# Reading a nanobody interface with a HEAT repeat protein

The target is a HEAT repeat domain-containing protein from Chryseobacterium, possibly a single domain of it. The binding site lies mostly on helices, with adjoining loops, and mixes hydrophobic and charged side chains.

Target sequence: MEYKNYNYKNKSEVIKMLENNQNVIEVIIGAINGIDDQKWLEEICIEYILDEDFGIARTAIYGIGDIARIYNNLMNKKIIQDRFNQVKNEKLKFVIQEVNEDLDIFLK

The binder is a nanobody of 120 residues, starting from this sequence: EVQLVESGGGLVQPGGSLTLSCAASGFTFSDYYMAWYRQAPGKKRELVAGVNIRGDTIYMDSVKGRFTISRDNAKNSVYLQMNSLRAEDTAVYYCAAIGSYIRPGPYYYWGQGTLVTVSS

Structure prediction before any mutation:
């Protein structure tokens, strides 16, 4: 599989792509790489934590970890943890465990 | 080839100072969270200090006020200034680069370590 370095700098472009349900994984990755607005990025990821598509949900959960790594903070920690607690898929619970361990590092 | 090369370790008396350096190559340094970890004999490796891609820093409680982490993206280097050293700071110190689960590449890169001994 060919990897691409996605980097979006325009919130309106991101919103339009998400509203059309197009390339959601790419859009989440590209937004985190390109947009410097922590609260907005957290809200994007929160939207997809409980998505039915495993790849989308995993990307949103790992995206929370990346935001914490970039900013040393999470603004929506309570909401994020509430969403994490609603995840039932066992493979995603493992992803959540990995992210929560990283949050212990980055949020000191 | 990715390399993280630590230097600056050595023997120092309590109350003394050391500066650790880590020279990085083989990856886009400015995109990585950089950290110093340490491991004392018989103990698990622990985070000492970190600096994110924005330049914000964190420290473990026992080193706050004594240690300062810094990065120089132009030199692909990260530093740990250690002041007021204590015997309990004795450990092998490791430079680490921390990546992303959602982008390609290993999540952690590790250096070989540099020994710091604080003893009378």
């Amino acid at each position: 599989m060919e990897y691409k370095n996605y980097n979006y700098k325009n919130k309106s472009e991101v919103i339009k792509m998400l509203e059309n349900n197009q390339n959601v994984i790419e859009v989440i990755i590209g937004a985190i790489n390109g947009i410097d607005d922590q609260k907005w990025l957290e809200e994007i990821c929160i939207e997809y934590i409980l998505d039915e598509d495993f790849g989308i949900a995993r990307t949103a959960i790992y995206g929370i970890g990346d935001i914490a790594r970039i900013y040393n903070n999470l603004m929506n920690k309570k909401i994020i943890q509430d969403r994490f607690n609603q995840v039932k898929n066992e493979k995603l619970k493992f992803v959540i465990q990995e992210v929560n361990e990283d949050l212990d590092i980055f949020l000191k | 080839e990715v390399q993280l090369v630590e230097s600056g370790g050595g023997l120092v008396q309590p109350g003394g100072s050391l500066t650790l350096s880590c020279a990085a190559s083989g990856f886009t340094f400015s995109d990585y969270y950089m950290a110093w970890y340490r491991q004392a004999p018989g103990k698990k490796r622990e985070l000492v200090a970190g600096v994110n891609i924005r330049g914000d820093t964190i420290y473990m409680d026992s080193v706050k006020g004594r240690f300062t982490i810094s990065r120089d993206n132009a030199k692909n280097s990260v530093y740990l200034q250690m002041n007021s050293l204590r015997a309990e700071d004795t450990a092998v110190y490791y430079c680490a680069a921390i990546g992303s689960y959602i982008r390609p590449g290993p999540y952690y890169y590790w250096g070989q370590g540099t020994l710091v001994t604080v003893s009378s």

All structures and effects on binding here are computed, not measured. Numbering is sequential along each chain and follows no antibody scheme.

In the starting model, the binder's CDR2 loop sits against target Ile70, Tyr71 and Asn72, while CDR3 stretches across target Ile29, Tyr62, Asp66 and Asp102. Each candidate is made from, and compared with, the reference: the best design so far.

## Candidate 1: p.Arg54Val

Does p.Arg54Val, in CDR2, weaken the interaction between binder and target?

Result: Yes, the predicted interaction is far weaker. Binder Arg54 forms a salt bridge with target Asp36 and lies against target Ile70 and Tyr71. Valine has neither the charge nor the reach, which may explain the loss, although the variant cannot be placed reliably enough to inspect its contacts. Arg54 stays.

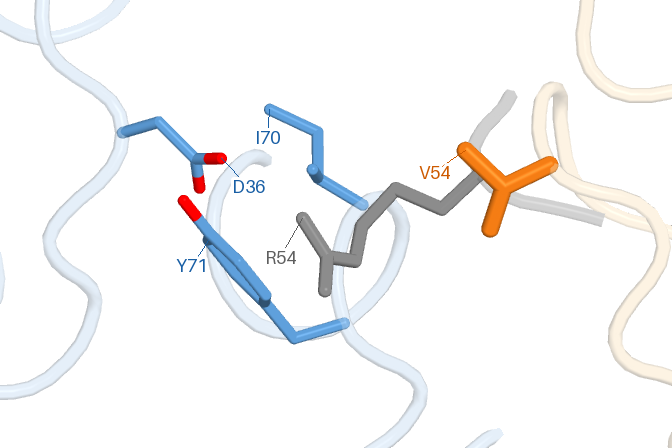
The p.Arg54Val substitution, with the old side chain in gray, the new one in orange, and target Asp36, Ile70 and Tyr71 in blue. These views use one predicted model apiece and draw its polar contacts as dashes; a bond that most other predictions lack is treated as absent in the text.

## Candidate 2: p.Gly99Gln

If we make p.Gly99Gln in CDR3, do we lose affinity?

Result: Yes, predicted affinity falls steeply. The backbone of binder Gly99 hydrogen-bonds to target Arg69, whereas the glutamine variant yields no trustworthy binding geometry. Glycine fits tight spaces and allows unusual backbone angles, so a side chain here may distort the loop. We keep Gly99.

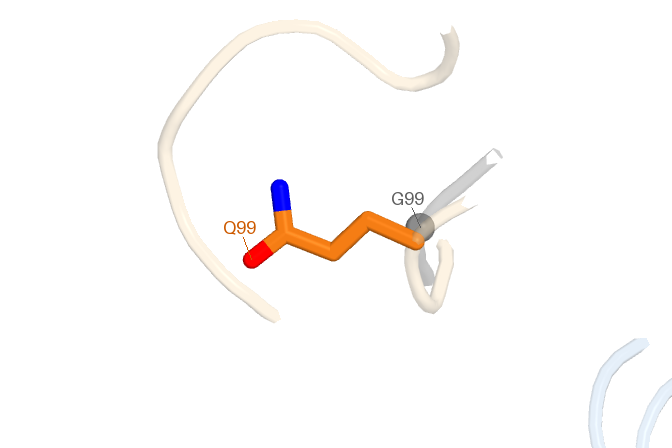
The p.Gly99Gln substitution, with no target residue near enough to be drawn.

## Candidate 3: p.Tyr101His and p.Pro104Ser

Assuming a variant with p.Tyr101His and p.Pro104Ser in CDR3 were built, would it beat the reference at binding?

Result: Most likely, yes; it is predicted to bind better. Like the tyrosine, binder His101 rests against target Tyr62, but it also meets target Glu98 and hydrogen-bonds to it. Ser104 gives up the proline's contact with target Tyr3, and binder Arg103 gains a salt bridge with target Asp66. We cannot divide the credit between the substitutions, and both enter the reference.

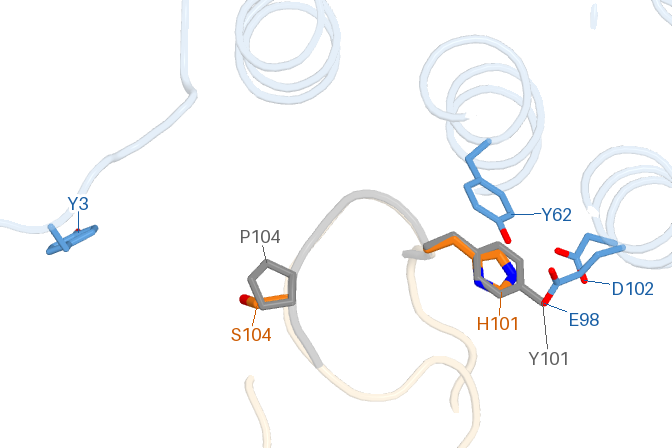
The p.Tyr101His and p.Pro104Ser substitutions, with target Tyr3, Tyr62, Glu98 and Asp102.

## Candidate 4: p.Tyr107Asn

Is it correct to say that p.Tyr107Asn, in CDR3, outperforms the reference?

Result: No; predicted binding is on par. Binder Tyr107 leans on target Asp102 and hydrogen-bonds to it, while asparagine only grazes it. The bonds from binder Gly99 to target Arg69 and from binder Arg103 to target Asp66 also disappear. Binder Tyr108 settles against target Ile105, perhaps compensating. The reference is unchanged.

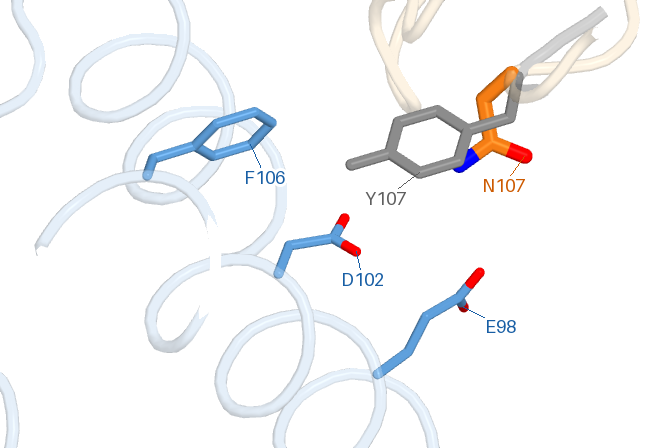
The p.Tyr107Asn substitution, with target Glu98, Asp102 and Phe106.

## Candidate 5: p.His101Arg

Does p.His101Arg, in CDR3, weaken the interaction?

Result: No, the modelled interaction tightens. Binder Arg101 keeps the histidine's packing against target Tyr62 and Glu98, and replaces its hydrogen bond with salt bridges to target Glu98 and Asp102. A long, positive side chain appears to suit this acidic patch, even though binder Arg103 loses its bridge to target Asp66. Arg101 is carried forward.

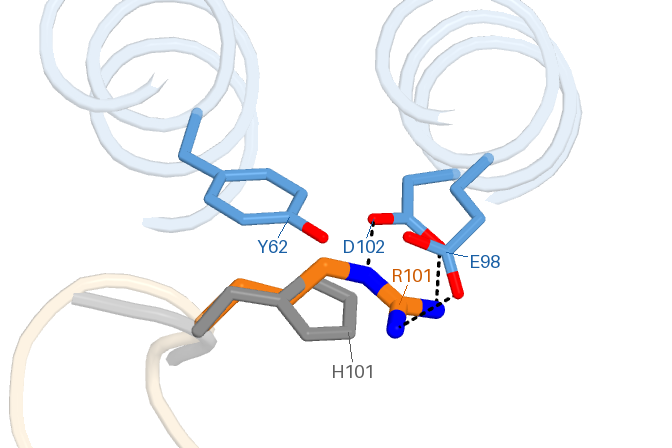
The p.His101Arg substitution, with target Tyr62, Glu98 and Asp102.

## Candidate 6: p.Arg101Lys and p.Arg103Leu

If we make p.Arg101Lys and p.Arg103Leu in CDR3, do we lose affinity?

Result: Yes, computed affinity falls. Binder Lys101 still touches target Tyr62 and pairs with target Asp102, but lets go of Glu98. At binder position 103, a hydrogen bond to target Asn33 gives way to packing against target Tyr3 and Lys4. Binder Gly99 also loses its bond to target Arg69. Lysine may span the acidic patch less well than arginine's broad guanidinium group, but this pair does not isolate that effect. Neither substitution is kept.

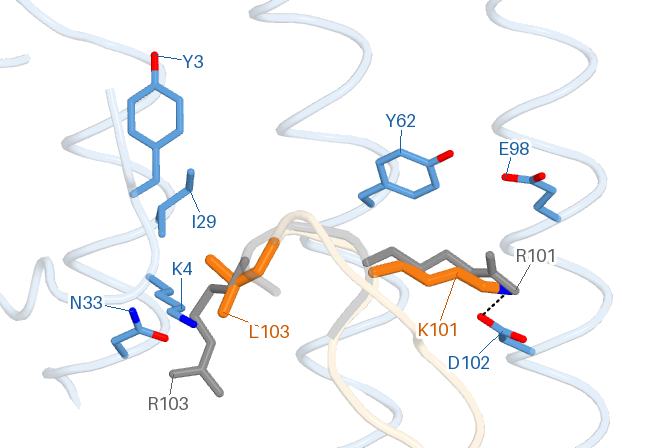
The p.Arg101Lys and p.Arg103Leu substitutions, with target Tyr3, Lys4, Asn33, Tyr62, Glu98 and Asp102.

## Candidate 7: p.Asn52Gln

If the CDR2 variant p.Asn52Gln were built, would it beat the reference?

Result: Probably not; it is predicted to fall far short. Binder Asn52 nestles against target Ile70 and Asn72, hydrogen-bonding to the Ile70 backbone and to Asn72. Glutamine keeps the backbone bond and still touches Asn72, but loses the Asn72 bond and the Ile70 packing. Binder framework residue Leu47 also parts from target Lys108. One extra methylene seems enough to upset a close fit, and Asn52 stays.

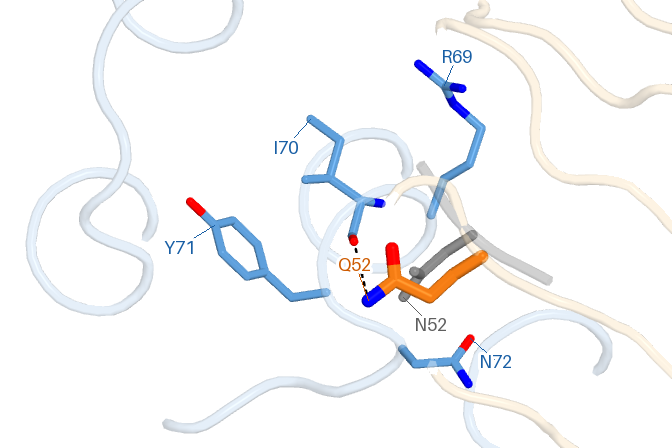
The p.Asn52Gln substitution, with target Arg69, Ile70, Tyr71 and Asn72.

## Candidate 8: p.Asn52Phe and p.Arg101Asn

Can we say that p.Asn52Phe in CDR2, together with p.Arg101Asn in CDR3, outperforms the reference?

Result: No; it is predicted to underperform by a wide margin. No dependable arrangement of the complex emerges, so we can only reason from the old contacts. Phenylalanine lacks the amide suited to target Ile70 and Asn72, and asparagine cannot form salt bridges with target Glu98 and Asp102. Either or both could be responsible, and we keep neither.

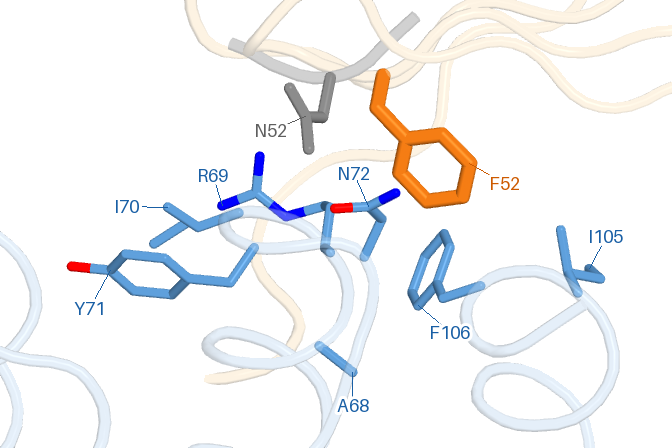
The p.Asn52Phe substitution, with target residues including Arg69, Ile70, Tyr71 and Asn72.

## Candidate 9: p.Asp56Asn and p.Ile102Trp

Do p.Asp56Asn in CDR2 and p.Ile102Trp in CDR3 weaken the interaction?

Result: No, the predicted interaction is essentially unaffected. Binder Asp56 only brushes target Tyr71 and Asn72, and asparagine brushes just the latter. Binder Ile102 contacts target Ile29 and Tyr62; tryptophan extends this to target Tyr3, Ile32, Gly63 and Asp66. Target Arg69 trades its hydrogen bond with binder Gly99 for one with Ser100, and binder Tyr107 meets target Phe106. A wider footprint, then, need not improve predicted binding. The reference stands.

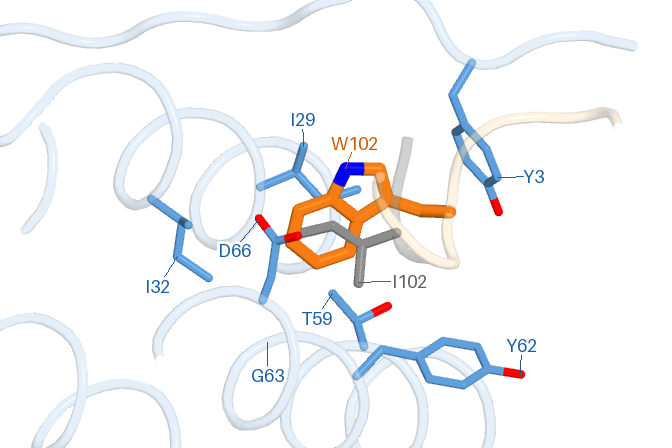
The p.Ile102Trp substitution, with target Tyr3, Ile29, Ile32, Tyr62, Gly63 and Asp66.

## Candidate 10: p.Arg54Glu

If we make p.Arg54Glu in CDR2, do we lose affinity?

Result: Yes, predicted affinity drops sharply. Glutamate holds no lasting contact, forfeiting the salt bridge to target Asp36 and the packing against target Ile70 and Tyr71. Binder Asn52 loses its hydrogen bond to target Asn72 as well. Repulsion from Asp36 may contribute, but neutral valine also fares badly, so losing arginine's own contacts is the likelier common cause. Arg54 remains.

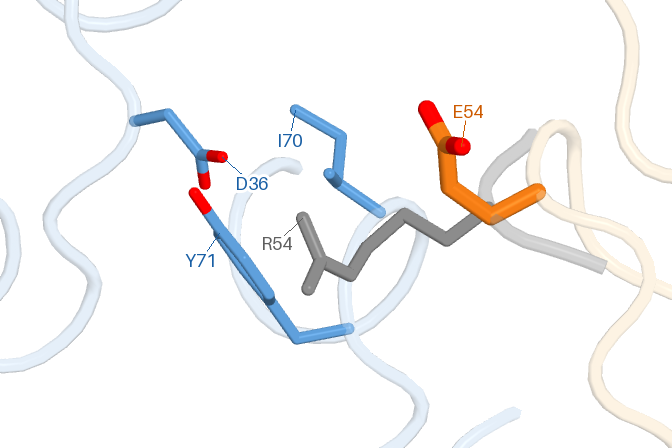
The p.Arg54Glu substitution, with target Asp36, Ile70 and Tyr71.

## Candidate 11: p.Ile102Leu and p.Tyr107His

Assuming we built p.Ile102Leu and p.Tyr107His into CDR3, would the variant beat the reference?

Result: Most likely, yes; its computed binding is stronger. Binder Leu102 retains the contacts with target Ile29 and Tyr62 and adds Thr59, perhaps because it branches farther from the backbone. Binder His107 preserves the hydrogen bond to target Asp102 without the tyrosine's packing. The bond from binder Gly99 to target Arg69 is lost. Neither substitution is tested alone, and both join the reference.

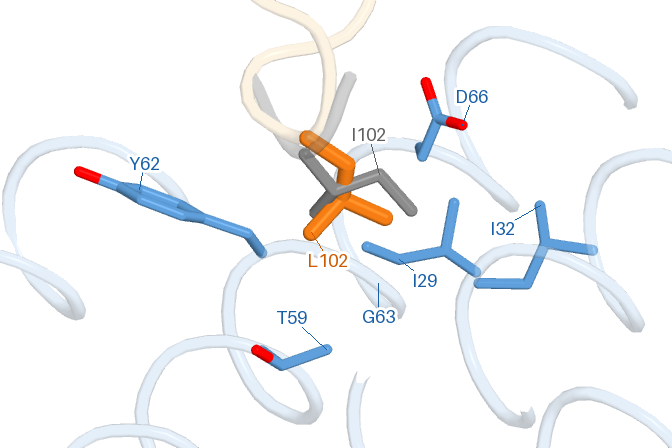
The p.Ile102Leu substitution, with target residues including Ile29, Thr59 and Tyr62.

## Candidate 12: p.Ser100Arg

Is it correct to say that p.Ser100Arg, in CDR3, outperforms the reference?

Result: No; it is expected to underperform. Binder Ser100 hydrogen-bonds to target Asp66. Arginine merely lies against that aspartate and bonds to target Asn33 instead, bringing its positive charge near target Arg69. The lost bond and the repulsion probably outweigh the new contact. We keep serine.

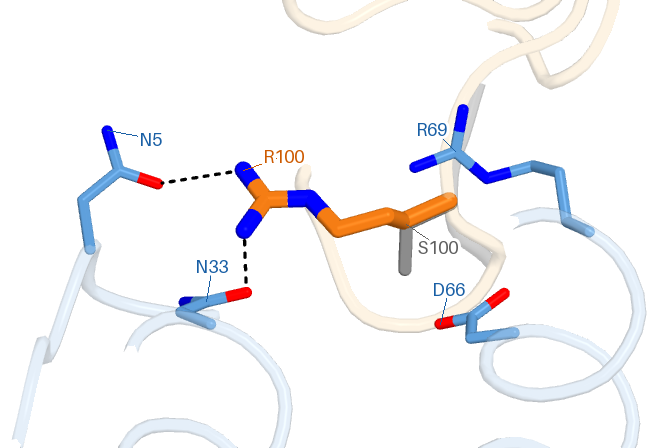
The p.Ser100Arg substitution, with target Asn5, Asn33, Asp66 and Arg69.

## Candidate 13: p.Ser100Asp

Does the opposite charge, p.Ser100Asp, weaken the interaction?

Result: Yes, it weakens the modelled interaction. The serine's hydrogen bond is replaced by a negative side chain pressed against the equally negative target Asp66. With target Asp66 and Arg69 both nearby, either charge seems to meet a repelling neighbour. Ser100 stays.

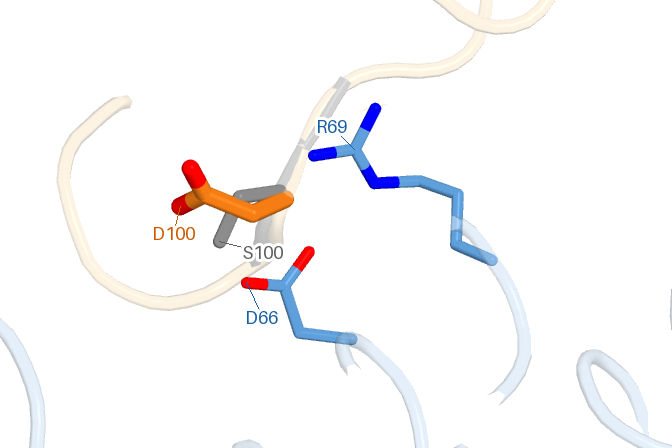
The p.Ser100Asp substitution, with target Asp66 and Arg69.

## Candidate 14: p.Arg103Phe

If we make p.Arg103Phe in CDR3, do we lose affinity?

Result: No, predicted affinity is kept. In this reference, binder Arg103 rests on target Tyr3 with no salt bridge, and phenylalanine rests on target Lys4 instead. The exchange appears to be an even one, and the reference is unchanged.

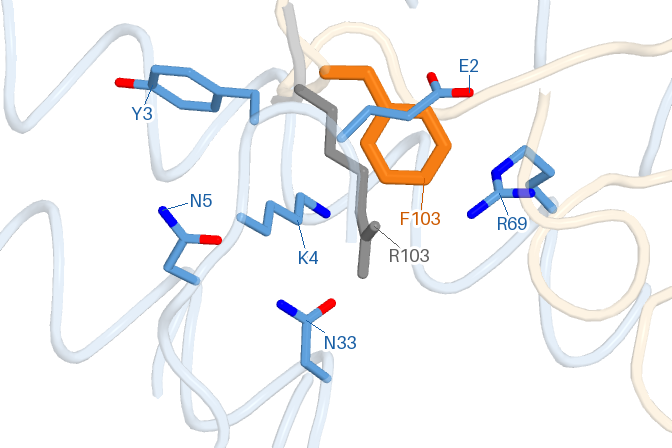
The p.Arg103Phe substitution, with target residues including Tyr3, Lys4 and Asn33.

## Candidate 15: p.Ser100Thr and p.Leu102Tyr

Would a variant built with p.Ser100Thr and p.Leu102Tyr in CDR3 beat the reference?

Result: Probably not; its predicted binding falls short. Binder Thr100 has a hydroxyl, yet loses the serine's hydrogen bond and only skims target Asp66 and Arg69. Binder Tyr102 keeps target Ile29 and Tyr62 but exchanges Thr59 for Gly63 and Asp66. Added bulk at either position could be displacing the hydroxyl. Neither substitution goes forward.

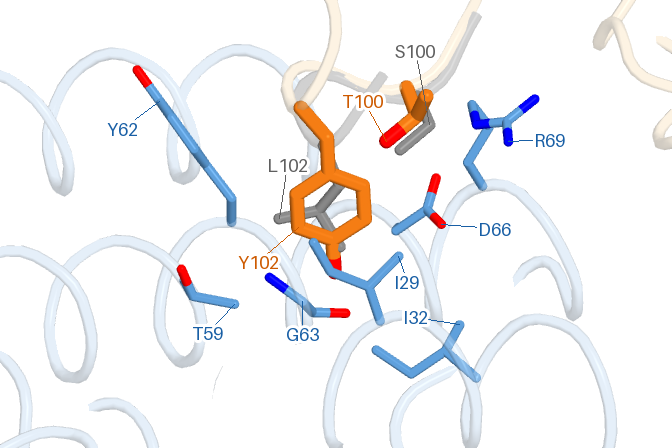
The p.Leu102Tyr and p.Ser100Thr substitutions, with target Ile29, Thr59, Tyr62, Gly63, Asp66 and Arg69.

## Candidate 16: p.Arg101Tyr and p.Tyr108Arg

Is it fair to say that p.Arg101Tyr with p.Tyr108Arg, both in CDR3, outperforms the reference?

Result: No; it underperforms in the prediction. Binder Tyr101 lies along target Tyr62, Gly65, Glu98, Val99 and Asp102, hydrogen-bonding to Asp102 and, through backbone, to Asp66, but the arginine's salt bridges are gone. Binder position 108 goes from a faint touch on target Ile105 to a salt bridge with target Asp102, and binder Gly99 regains its bond to target Arg69. These gains may not repay the charge pairing lost at 101, though the substitutions cannot be separated here. The reference holds.

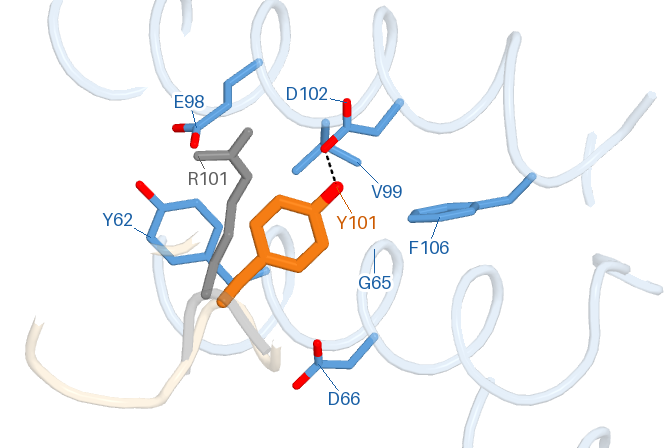
The p.Arg101Tyr substitution, with target Tyr62, Gly65, Asp66, Glu98, Val99 and Asp102.

## Candidate 17: p.Arg103Ser

Does p.Arg103Ser, in CDR3, weaken the interaction?

Result: No, the computed interaction is about the same. Serine gives up the arginine's contact with target Tyr3 and finds no stable partner, which suggests that this contact contributes little. The reference keeps Arg103.

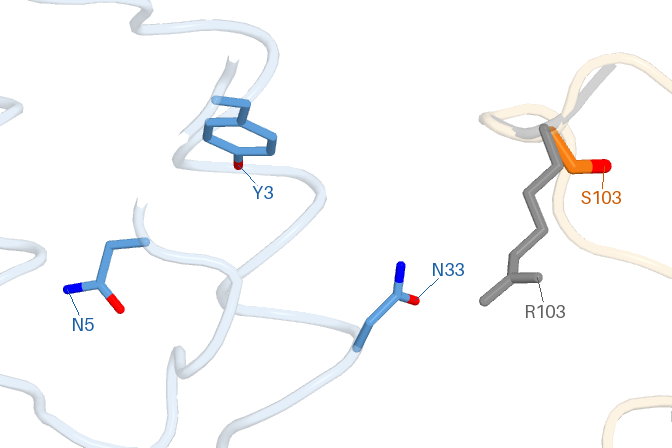
The p.Arg103Ser substitution, with target Tyr3, Asn5 and Asn33.

## The resulting design

The best design overall is candidate 11, which differs from the start by p.Tyr101Arg, p.Ile102Leu, p.Pro104Ser and p.Tyr107His. It is predicted to bind far better than the start, and its interface is modelled with confidence.

Its sequence: EVQLVESGGGLVQPGGSLTLSCAASGFTFSDYYMAWYRQAPGKKRELVAGVNIRGDTIYMDSVKGRFTISRDNAKNSVYLQMNSLRAEDTAVYYCAAIGSRLRSGPHYYWGQGTLVTVSS

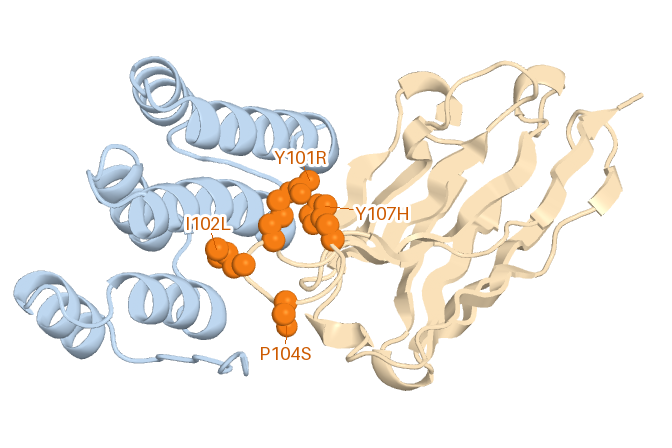
The whole final complex, with the target in pale blue, the binder in pale orange, and side chains that differ from the start as orange spheres.

## What does this target want from a binder?

In CDR2, the predictions favor Asn52, whose short amide fits target Ile70 and Asn72, and Arg54, whose long, positive side chain reaches target Asp36. Binder Tyr33, Ile53 and Ile98 add packing around target Arg69, Ile70 and Phe106, though no candidate tests them.

In CDR3, they favor glycine at 99, probably for its size or flexibility, since the best design lacks its bond to target Arg69. They also favor a small, neutral serine at 100 for target Asp66, and arginine at 101 for target Glu98 and Asp102. Hydrophobic leucine at binder position 102 and hydrogen-bonding histidine at 107 are supported as a pair. Binder position 103 tolerates very different side chains.

The predictions argue against lengthening binder residue 52, removing the positive charge at 54 or 101, adding bulk at 99, or placing either charge at 100. They also give no reason to choose a large aromatic at binder position 102 merely because it touches more of the target.